An arginine juts from a helix of the target, flanked by histidines, and the binder lays three strands across this patch. The target is the ascorbate-specific IIA component of a PTS system from Gammaproteobacteria, and the binder is a 75-residue minibinder. Every effect described here is calculated from a predicted structure, and none of it is measured.

Target sequence: MNTLSVLILTRSMAGTEMLSVVRQRLETLNIDCHTLTFNPEASADTVYPHISGRINHIDKGAGVLVLIDSDATHQALFKKLSDELNVICVTGLNDAMIAAIKECDKLTLPQAAERVIQAGLAAIKKY

Starting design: GIKVEEFVKEPDPNIDLSDAKIEFAFANNMADGKPYVDVEIEAKLKNGRFVTFDQYVYAGEKLYDELLALAKAAQ

Folding the sequences together gives this model.
């Protein structure tokens, strides 16, 4: 069993609803996946312990892949998380990134981050 | 047990808390040392889909002592 954990981190309920849509796929892979919302108007000092505490709680020893909606104003926060914890933060959340979690069963944290990035990029199309 | 609707602050009107379940709770501190419990909750949206979200309950708020005890028991 892969002990990698995933945290879907969004500024609204978008992450919880996206995960709900793809939940059946994640259940077939038995990958531990959580959601967390944070208040974008709160200071980094206010939100950091909530996010880092959740990450430390769910980390099973292989680190945590953090999937983030879009937040250019919080880059320093995400860099601090990556510097201080065994996490990789990936922004630009879409449902293809969540669906790709099922492919991460035996991947390391960096390999899982790359797989999710490629899935998210591949899902972006112009019509 | 512990009724989720009694400690969720400013509940989202799209979430039905009547049958919500606590998935886990863990104790933590703010950057300034103020204690809280992070409670992960599974509930339904009004459209019937399940979601998971969390509610922070700070020391002195309703049900904090009960939720802290739950978090310690899960250790």
């Amino acid at each position: 069993m892969n002990t990698l954990s995933v945290l879907i981190l969004t500024r609204s309920m978008a992450g919880t609803e996206m995960l709900s849509v793809v939940r059946q796929r994640l259940e077939t892979l038995n990958i531990d996946c959580h959601t967390l919302t944070f208040n974008p108007e709160a200071s980094a000092d206010t939100v950091y312990p909530h996010i880092s505490g959740r990450i430390n709680h769910i980390d099973k020893g292989a680190g945590v892949l953090v999937l983030i909606d879009s937040d250019a104003t919080h880059q320093a926060l995400f860099k601090k998380l990556s510097d201080e914890l065994n996490v990789i933060c990936v922004t630009g959340l879409n449902d293809a990134m969540i669906a790709a979690i099922k492919e991460c069963d035996k991947l390391t944290l960096p390999q899982a981050a790359e797989r999710v990035i490629q899935a998210g990029l591949a899902a972006i199309k112009k019509y | 047990g512990i009724k989720v609707e009694e400690f969720v602050k400013e509940p989202d009107p799209n979430i039905d808390l009547s049958d919500a379940k606590i998935e886990f709770a863990f104790a933590n501190n703010m950057a300034d040392g103020k204690p809280y419990v992070d409670v992960e909750i599974e509930a339904k949206l009004k459209n019937g889909r399940f979601v998971t979200f969390d509610q922070y309950v700070y020391a002195g708020e309703k049900l904090y002592d009960e939720l802290l005890a739950l978090a310690k028991a899960a250790q």

The arginine is target Arg54, which shares its helix with Pro49, His50, Gly53 and His57. A target strand carrying His34 to Thr37 lies alongside. The starting sequence is the first working design, and each change is judged against the working design of the moment.

## Design 1: position 24

With aspartate in place of Phe24, the design is expected to be a stronger binder. The phenylalanine, on the binder's first strand, rests against target His34, Arg54 and His57, whereas the aspartate finds no lasting partner. The binder shifts, so that its Asn29 and the backbone of its Ala27 hydrogen-bond to target His57, and its Ala31 meets target Pro49. The benefit may come from this repositioning. Asp24 enters the working design.

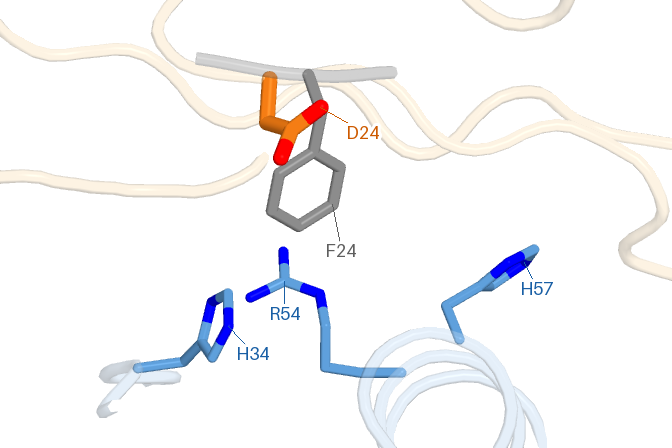
Aspartate (orange) in place of Phe24 (gray), with target His34, Arg54 and His57 in blue. Dashes in these pictures mark polar contacts in a single prediction; only those that persist from model to model count as bonds in the text.

## Design 2: position 58

Phenylalanine in place of Tyr58 is heavily disfavored by the calculation. The tyrosine, on the third strand, hydrogen-bonds to target His50, and without it the binder cannot be placed reliably. Since only a hydroxyl is removed, that bond probably helps fix the binder's position. Tyr58 stays.

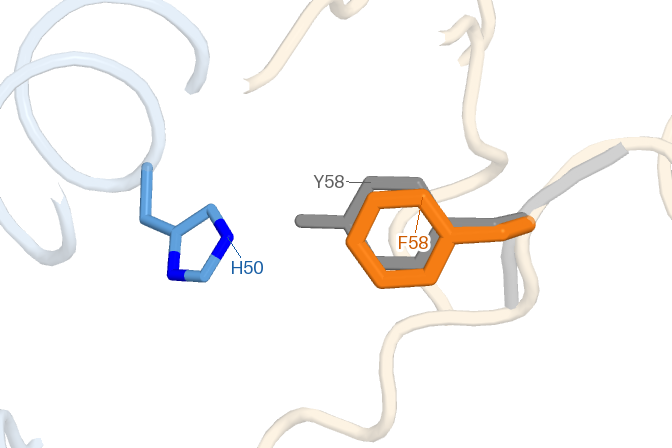
Phenylalanine in place of Tyr58, overlaid on the working design's pose beside target His50.

## Design 3: position 26

Isoleucine in place of Phe26 is expected to give a weaker binder. The first-strand ring covers target Arg54 and His57, but isoleucine reaches only His57. Elsewhere, binder Asp24 takes over hydrogen bonding to that histidine from Ala27 and Asn29, and binder Arg49 loses its salt bridge to target Glu17. A branched side chain seems a poor substitute for a broad, flat face, and Phe26 is kept.

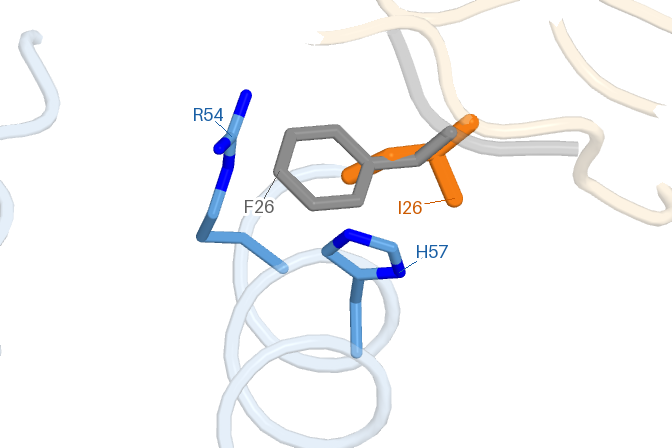
Isoleucine in place of Phe26, with target Arg54 and His57.

## Design 4: position 36

Glutamine in place of Tyr36 leaves the prediction about level. From the second strand, the tyrosine hydrogen-bonds to the backbone of target Pro49 and leans on His50. Glutamine hydrogen-bonds to His50 instead, and the binder moves, gaining contacts through Asp24 and Phe26 while losing those of Ala27, Asn29 and Ala31. The exchanges appear to cancel, and the working design retains Tyr36.

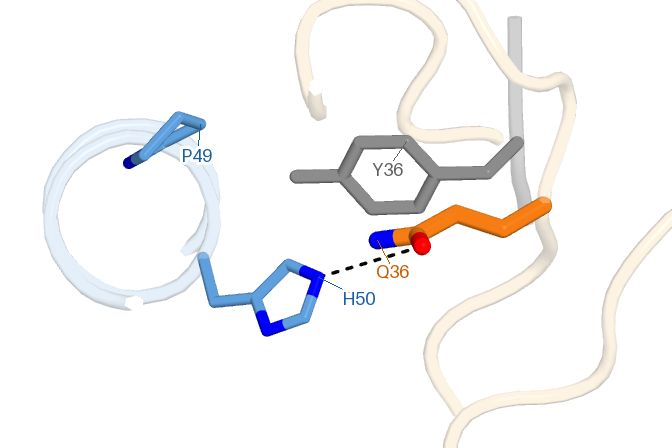
Glutamine in place of Tyr36, near target Pro49 and His50.

## Design 5: position 29

The calculation disfavors tryptophan in place of Asn29. The first-strand asparagine hydrogen-bonds to target His57, while the much larger indole only grazes target Pro49. Binder Ala31 and Tyr36 also lose their hold on that proline. The added bulk may unsettle its neighbors by more than new contacts at binder Asp24 and Phe26 can repay. The change is dropped.

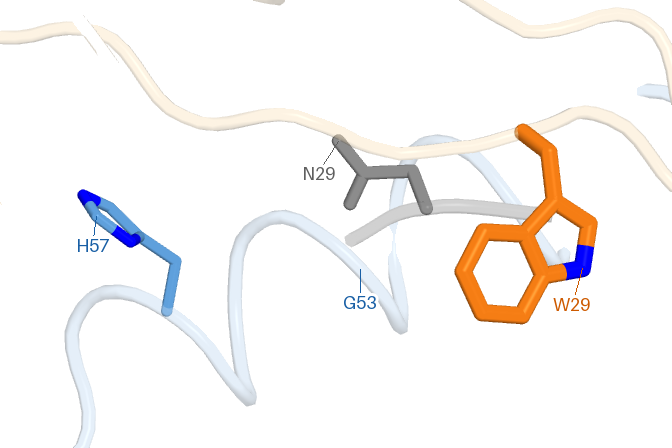
Tryptophan in place of Asn29, with target Gly53 and His57.

## Design 6: position 38

A much weaker binder is expected with tyrosine in place of Asp38. The aspartate, on the second strand, forms a salt bridge with target Arg54, and the variant has no dependable bound arrangement. Tyrosine both removes a charge and adds a large ring, and this design alone cannot separate the two effects. Asp38 remains.

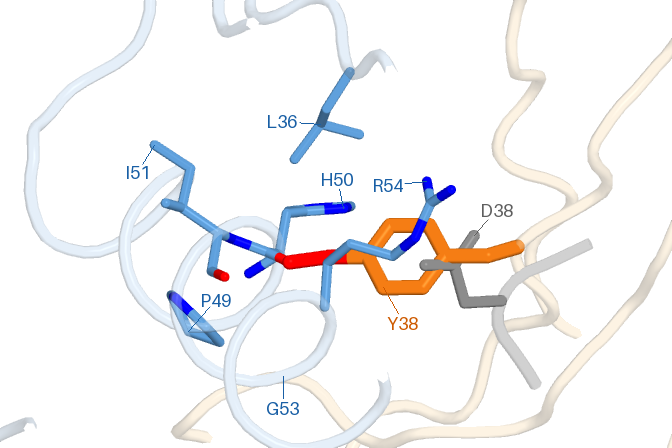
Tyrosine in place of Asp38, among target Leu36, Pro49, His50, Ile51, Gly53 and Arg54.

## Design 7: position 31

Lysine in place of Ala31 is strongly disfavored by the calculation. The alanine sits in a loop, with its methyl group against target Pro49. With lysine, the binder's placement becomes too uncertain to read contacts from. A long, charged side chain plausibly fits badly against the nonpolar proline ring, and the working design keeps alanine.

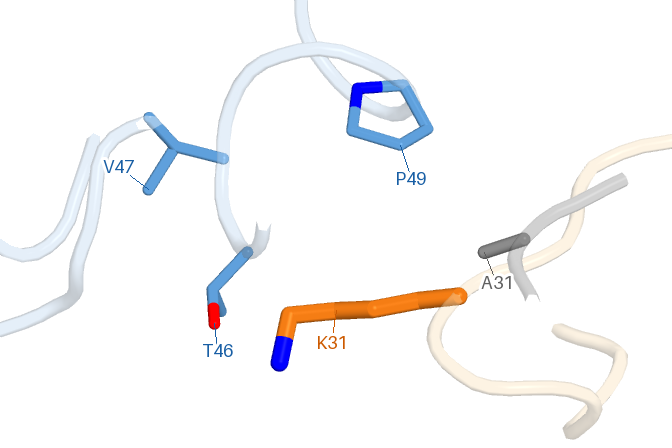
Lysine in place of Ala31, near target Thr46, Val47 and Pro49.

## Design 8: position 54

With lysine in place of Asp54, the design is expected to be a far weaker binder. This third-strand aspartate lies against target Leu36 and pairs with target Arg54. Reversing its charge leaves no trustworthy model of the complex, probably because a positive group now faces the arginine. The aspartate is retained.

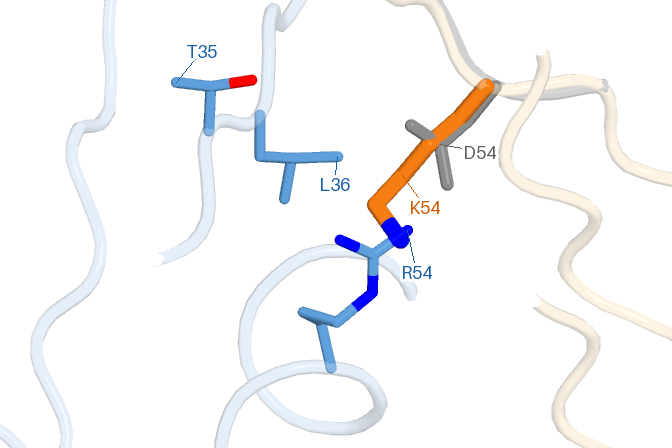
Lysine in place of binder Asp54, overlaid on the working design's pose with target Thr35, Leu36 and Arg54.

## Design 9: position 26

The calculation sharply disfavors aspartate in place of Phe26. The ring that covers target Arg54 and His57 is gone, and no convincing pose emerges. Although an acid might seem a natural partner for arginine, this position appears to need packing surface: isoleucine supplies some and loses ground, while aspartate supplies little and loses much more. Phe26 stays.

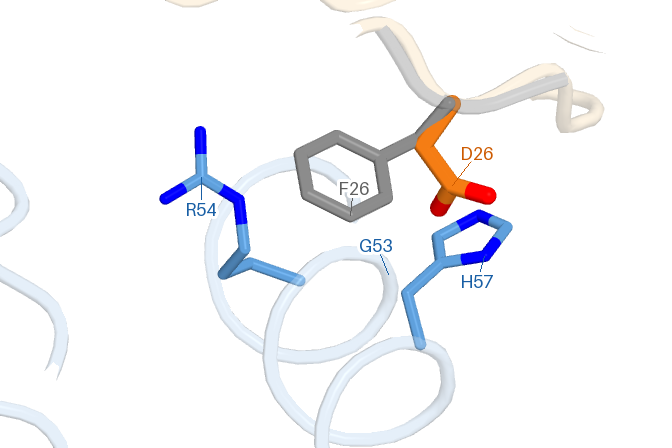
Aspartate in place of Phe26, superimposed on the working design's pose with target Gly53, Arg54 and His57.

## Design 10: position 31

Aspartate in place of Ala31 is expected to make a much weaker binder. Where alanine nestles against target Pro49, the variant cannot be positioned with any certainty. Both charges fare badly in this loop, which suggests that the trouble is size or polarity, whatever the sign. Ala31 is kept.

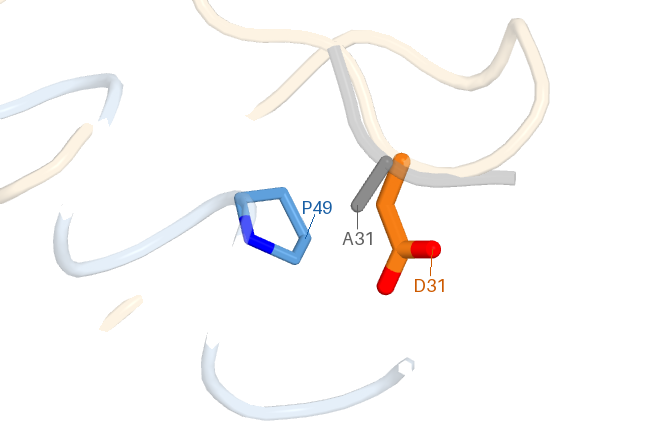
Aspartate in place of Ala31, overlaid on the working design's pose beside target Pro49.

## Design 11: position 56

Valine in place of Tyr56 is neither favored nor disfavored by the calculation. Both side chains reach from the third strand to touch target His50, which may be why the smaller one suffices. Binder Asp24 and Phe26 gain contacts as Ala27, Asn29 and Ala31 lose theirs. The change is not carried forward.

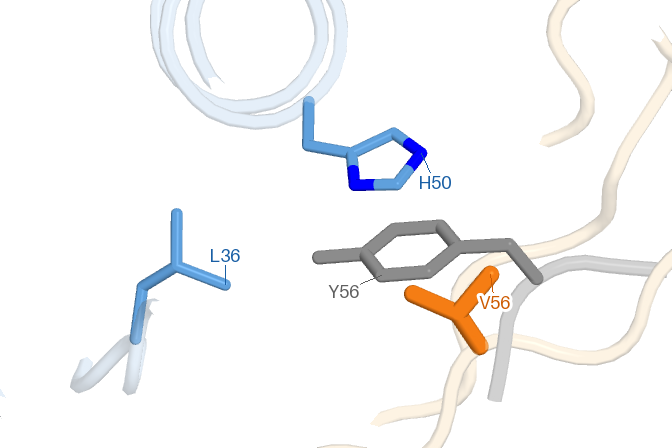
Valine in place of Tyr56, with target Leu36 and His50.

## Design 12: position 38

Predicted binding is essentially unchanged with asparagine in place of Asp38. The salt bridge to target Arg54 disappears and asparagine has no stable partner, though gains elsewhere, including a backbone hydrogen bond from binder Thr52 to target Thr16, may compensate. Because the charge can be spared here, bulk becomes the likelier explanation for the tyrosine result. The working design keeps Asp38.

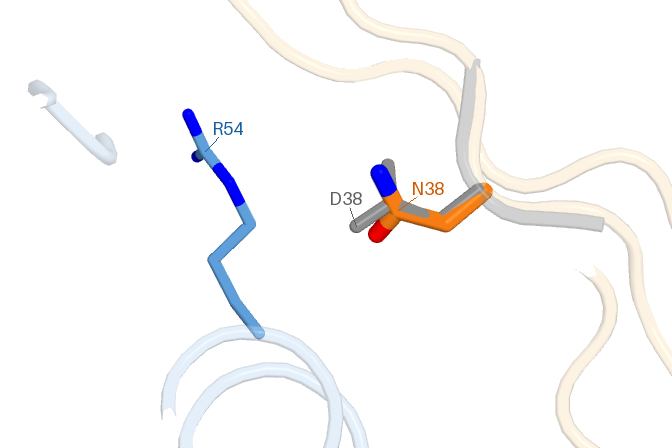
Asparagine in place of Asp38, beside target Arg54.

## Design 13: position 56

With phenylalanine in place of Tyr56, the design is expected to be a far stronger binder. The ring keeps its contact with target His50 and now also meets target Leu36. Losing the hydroxyl may let it settle against the nonpolar leucine.

Other contacts rearrange too. Binder Glu40 hydrogen-bonds to target His34, binder Phe26 reaches target Gly53, and binder Asp24 replaces Ala27 and Asn29 as the hydrogen-bond partner of target His57. Phe56 joins Asp24 in the working design.

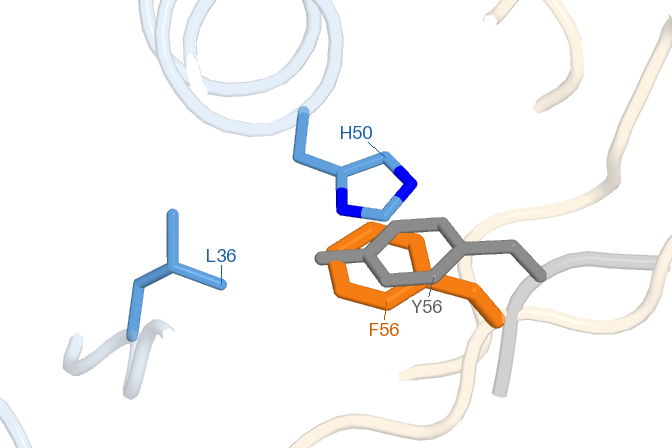
Phenylalanine in place of Tyr56, with target Leu36 and His50.

## Design 14: position 40

Serine in place of Glu40 is disfavored by a wide margin in the calculation. The second-strand glutamate hydrogen-bonds to target His34 and lies along target Arg54, forming a salt bridge. The serine variant yields no reliable pose, presumably because a short, neutral side chain cannot span these partners. Glu40 remains.

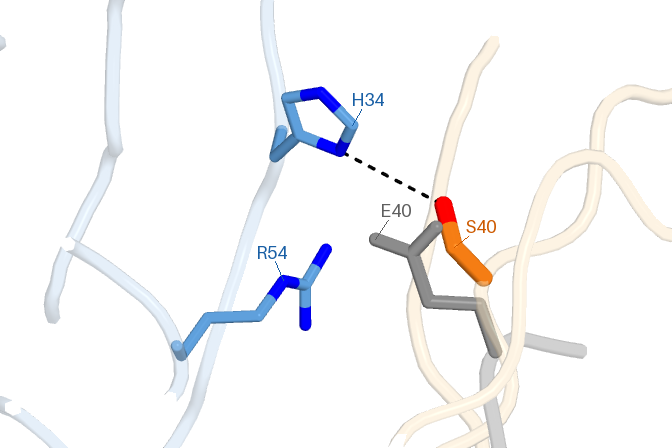
Serine in place of Glu40, with target His34 and Arg54.

## Design 15: position 38

Glutamate in place of Asp38 is expected to give a much weaker binder. Both acids form the salt bridge with target Arg54, so the contacts do not explain the drop. A size limit would fit all the changes here, since asparagine is tolerated while the longer glutamate and tyrosine are not. Asp38 stays.

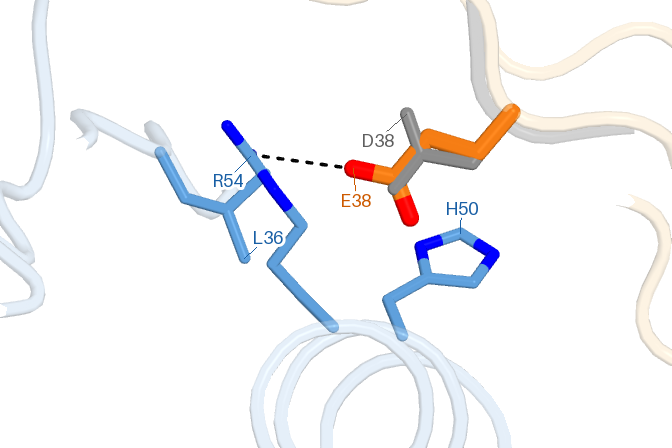
Glutamate in place of Asp38, near target Leu36, His50 and Arg54.

## Design 16: position 29

The calculation favors threonine in place of Asn29. In the working design the asparagine now only brushes target Pro49, and threonine does the same. The gains lie elsewhere: binder Met30 meets target Thr46, and binder Asp54 hydrogen-bonds to the backbone of target Thr37. Threonine suits strands and may steady this one without the bulk of tryptophan. Thr29 is carried forward.

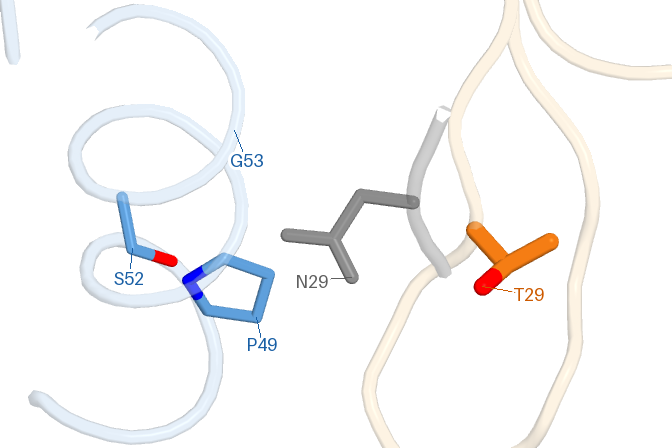
Threonine in place of Asn29, near target Pro49, Ser52 and Gly53.

## Design 17: position 56

A weaker binder is expected with valine in place of Phe56. Valine still touches target His50 but no longer reaches Leu36, and binder Asn28 and Asp54 lose hydrogen bonds to the target backbone. Valine and tyrosine, level with each other earlier, both lack the leucine contact, which supports it as the source of phenylalanine's advantage. Phe56 is retained.

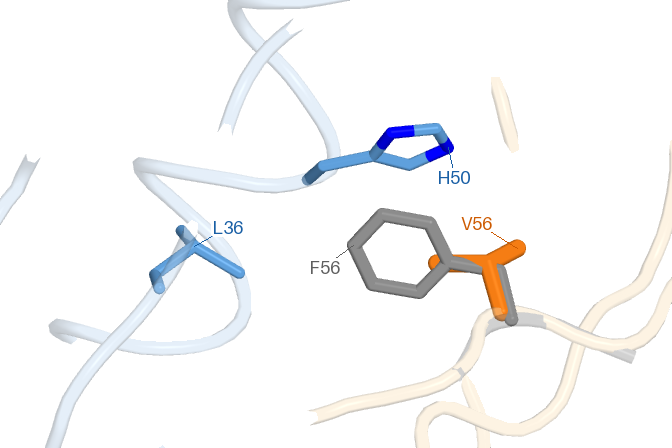
Valine in place of Phe56, with target Leu36 and His50.

## What the target asks of a binder

The best design of the series is design 16, which carries Asp24, Thr29 and Phe56. Its interface is modelled with confidence, and it is expected to be a far stronger binder than the start.

Final design: GIKVEEFVKEPDPNIDLSDAKIEDAFANTMADGKPYVDVEIEAKLKNGRFVTFDQFVYAGEKLYDELLALAKAAQ

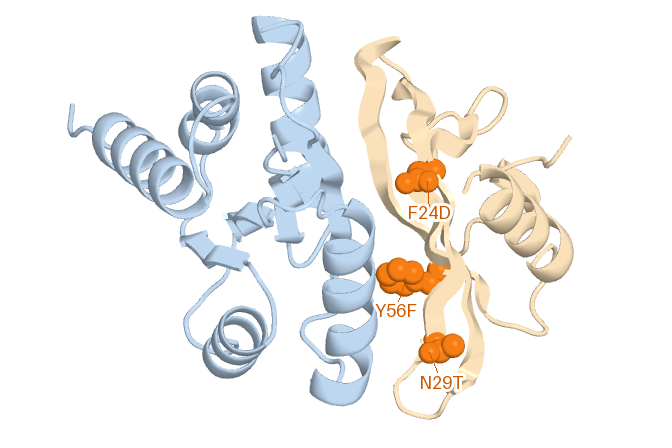
The final complex, with the target in pale blue, the binder in pale orange and the side chains that differ from the start as orange spheres.

Around target Arg54, the predictions favor acidic side chains of suitable length. Binder position 40 calls for the reach of glutamate, which also serves target His34. Position 38 needs to stay compact, as aspartate or asparagine, and position 54 prefers aspartate to a positive charge.

The calculation also favors aromatic rings matched to their surroundings. Binder Phe26 covers target Gly53, Arg54 and His57, and binder Phe56 spans target Leu36 and His50. A hydroxyl is disfavored at position 56 but strongly favored at 58, where it bonds to target His50. Position 36 accepts tyrosine or glutamine, both able to hydrogen-bond, and position 24, beside target His57, does better with aspartate than with phenylalanine. Binder residues 49 to 53 extend the interface onto another target helix, but no change tests them.

Near target Pro49, the predictions favor small residues, with threonine at binder position 29 and alanine at 31. They argue against a bulky ring at 29, either charge at 31, a longer side chain at 38, and giving up the ring at 26 or the long acid at 40.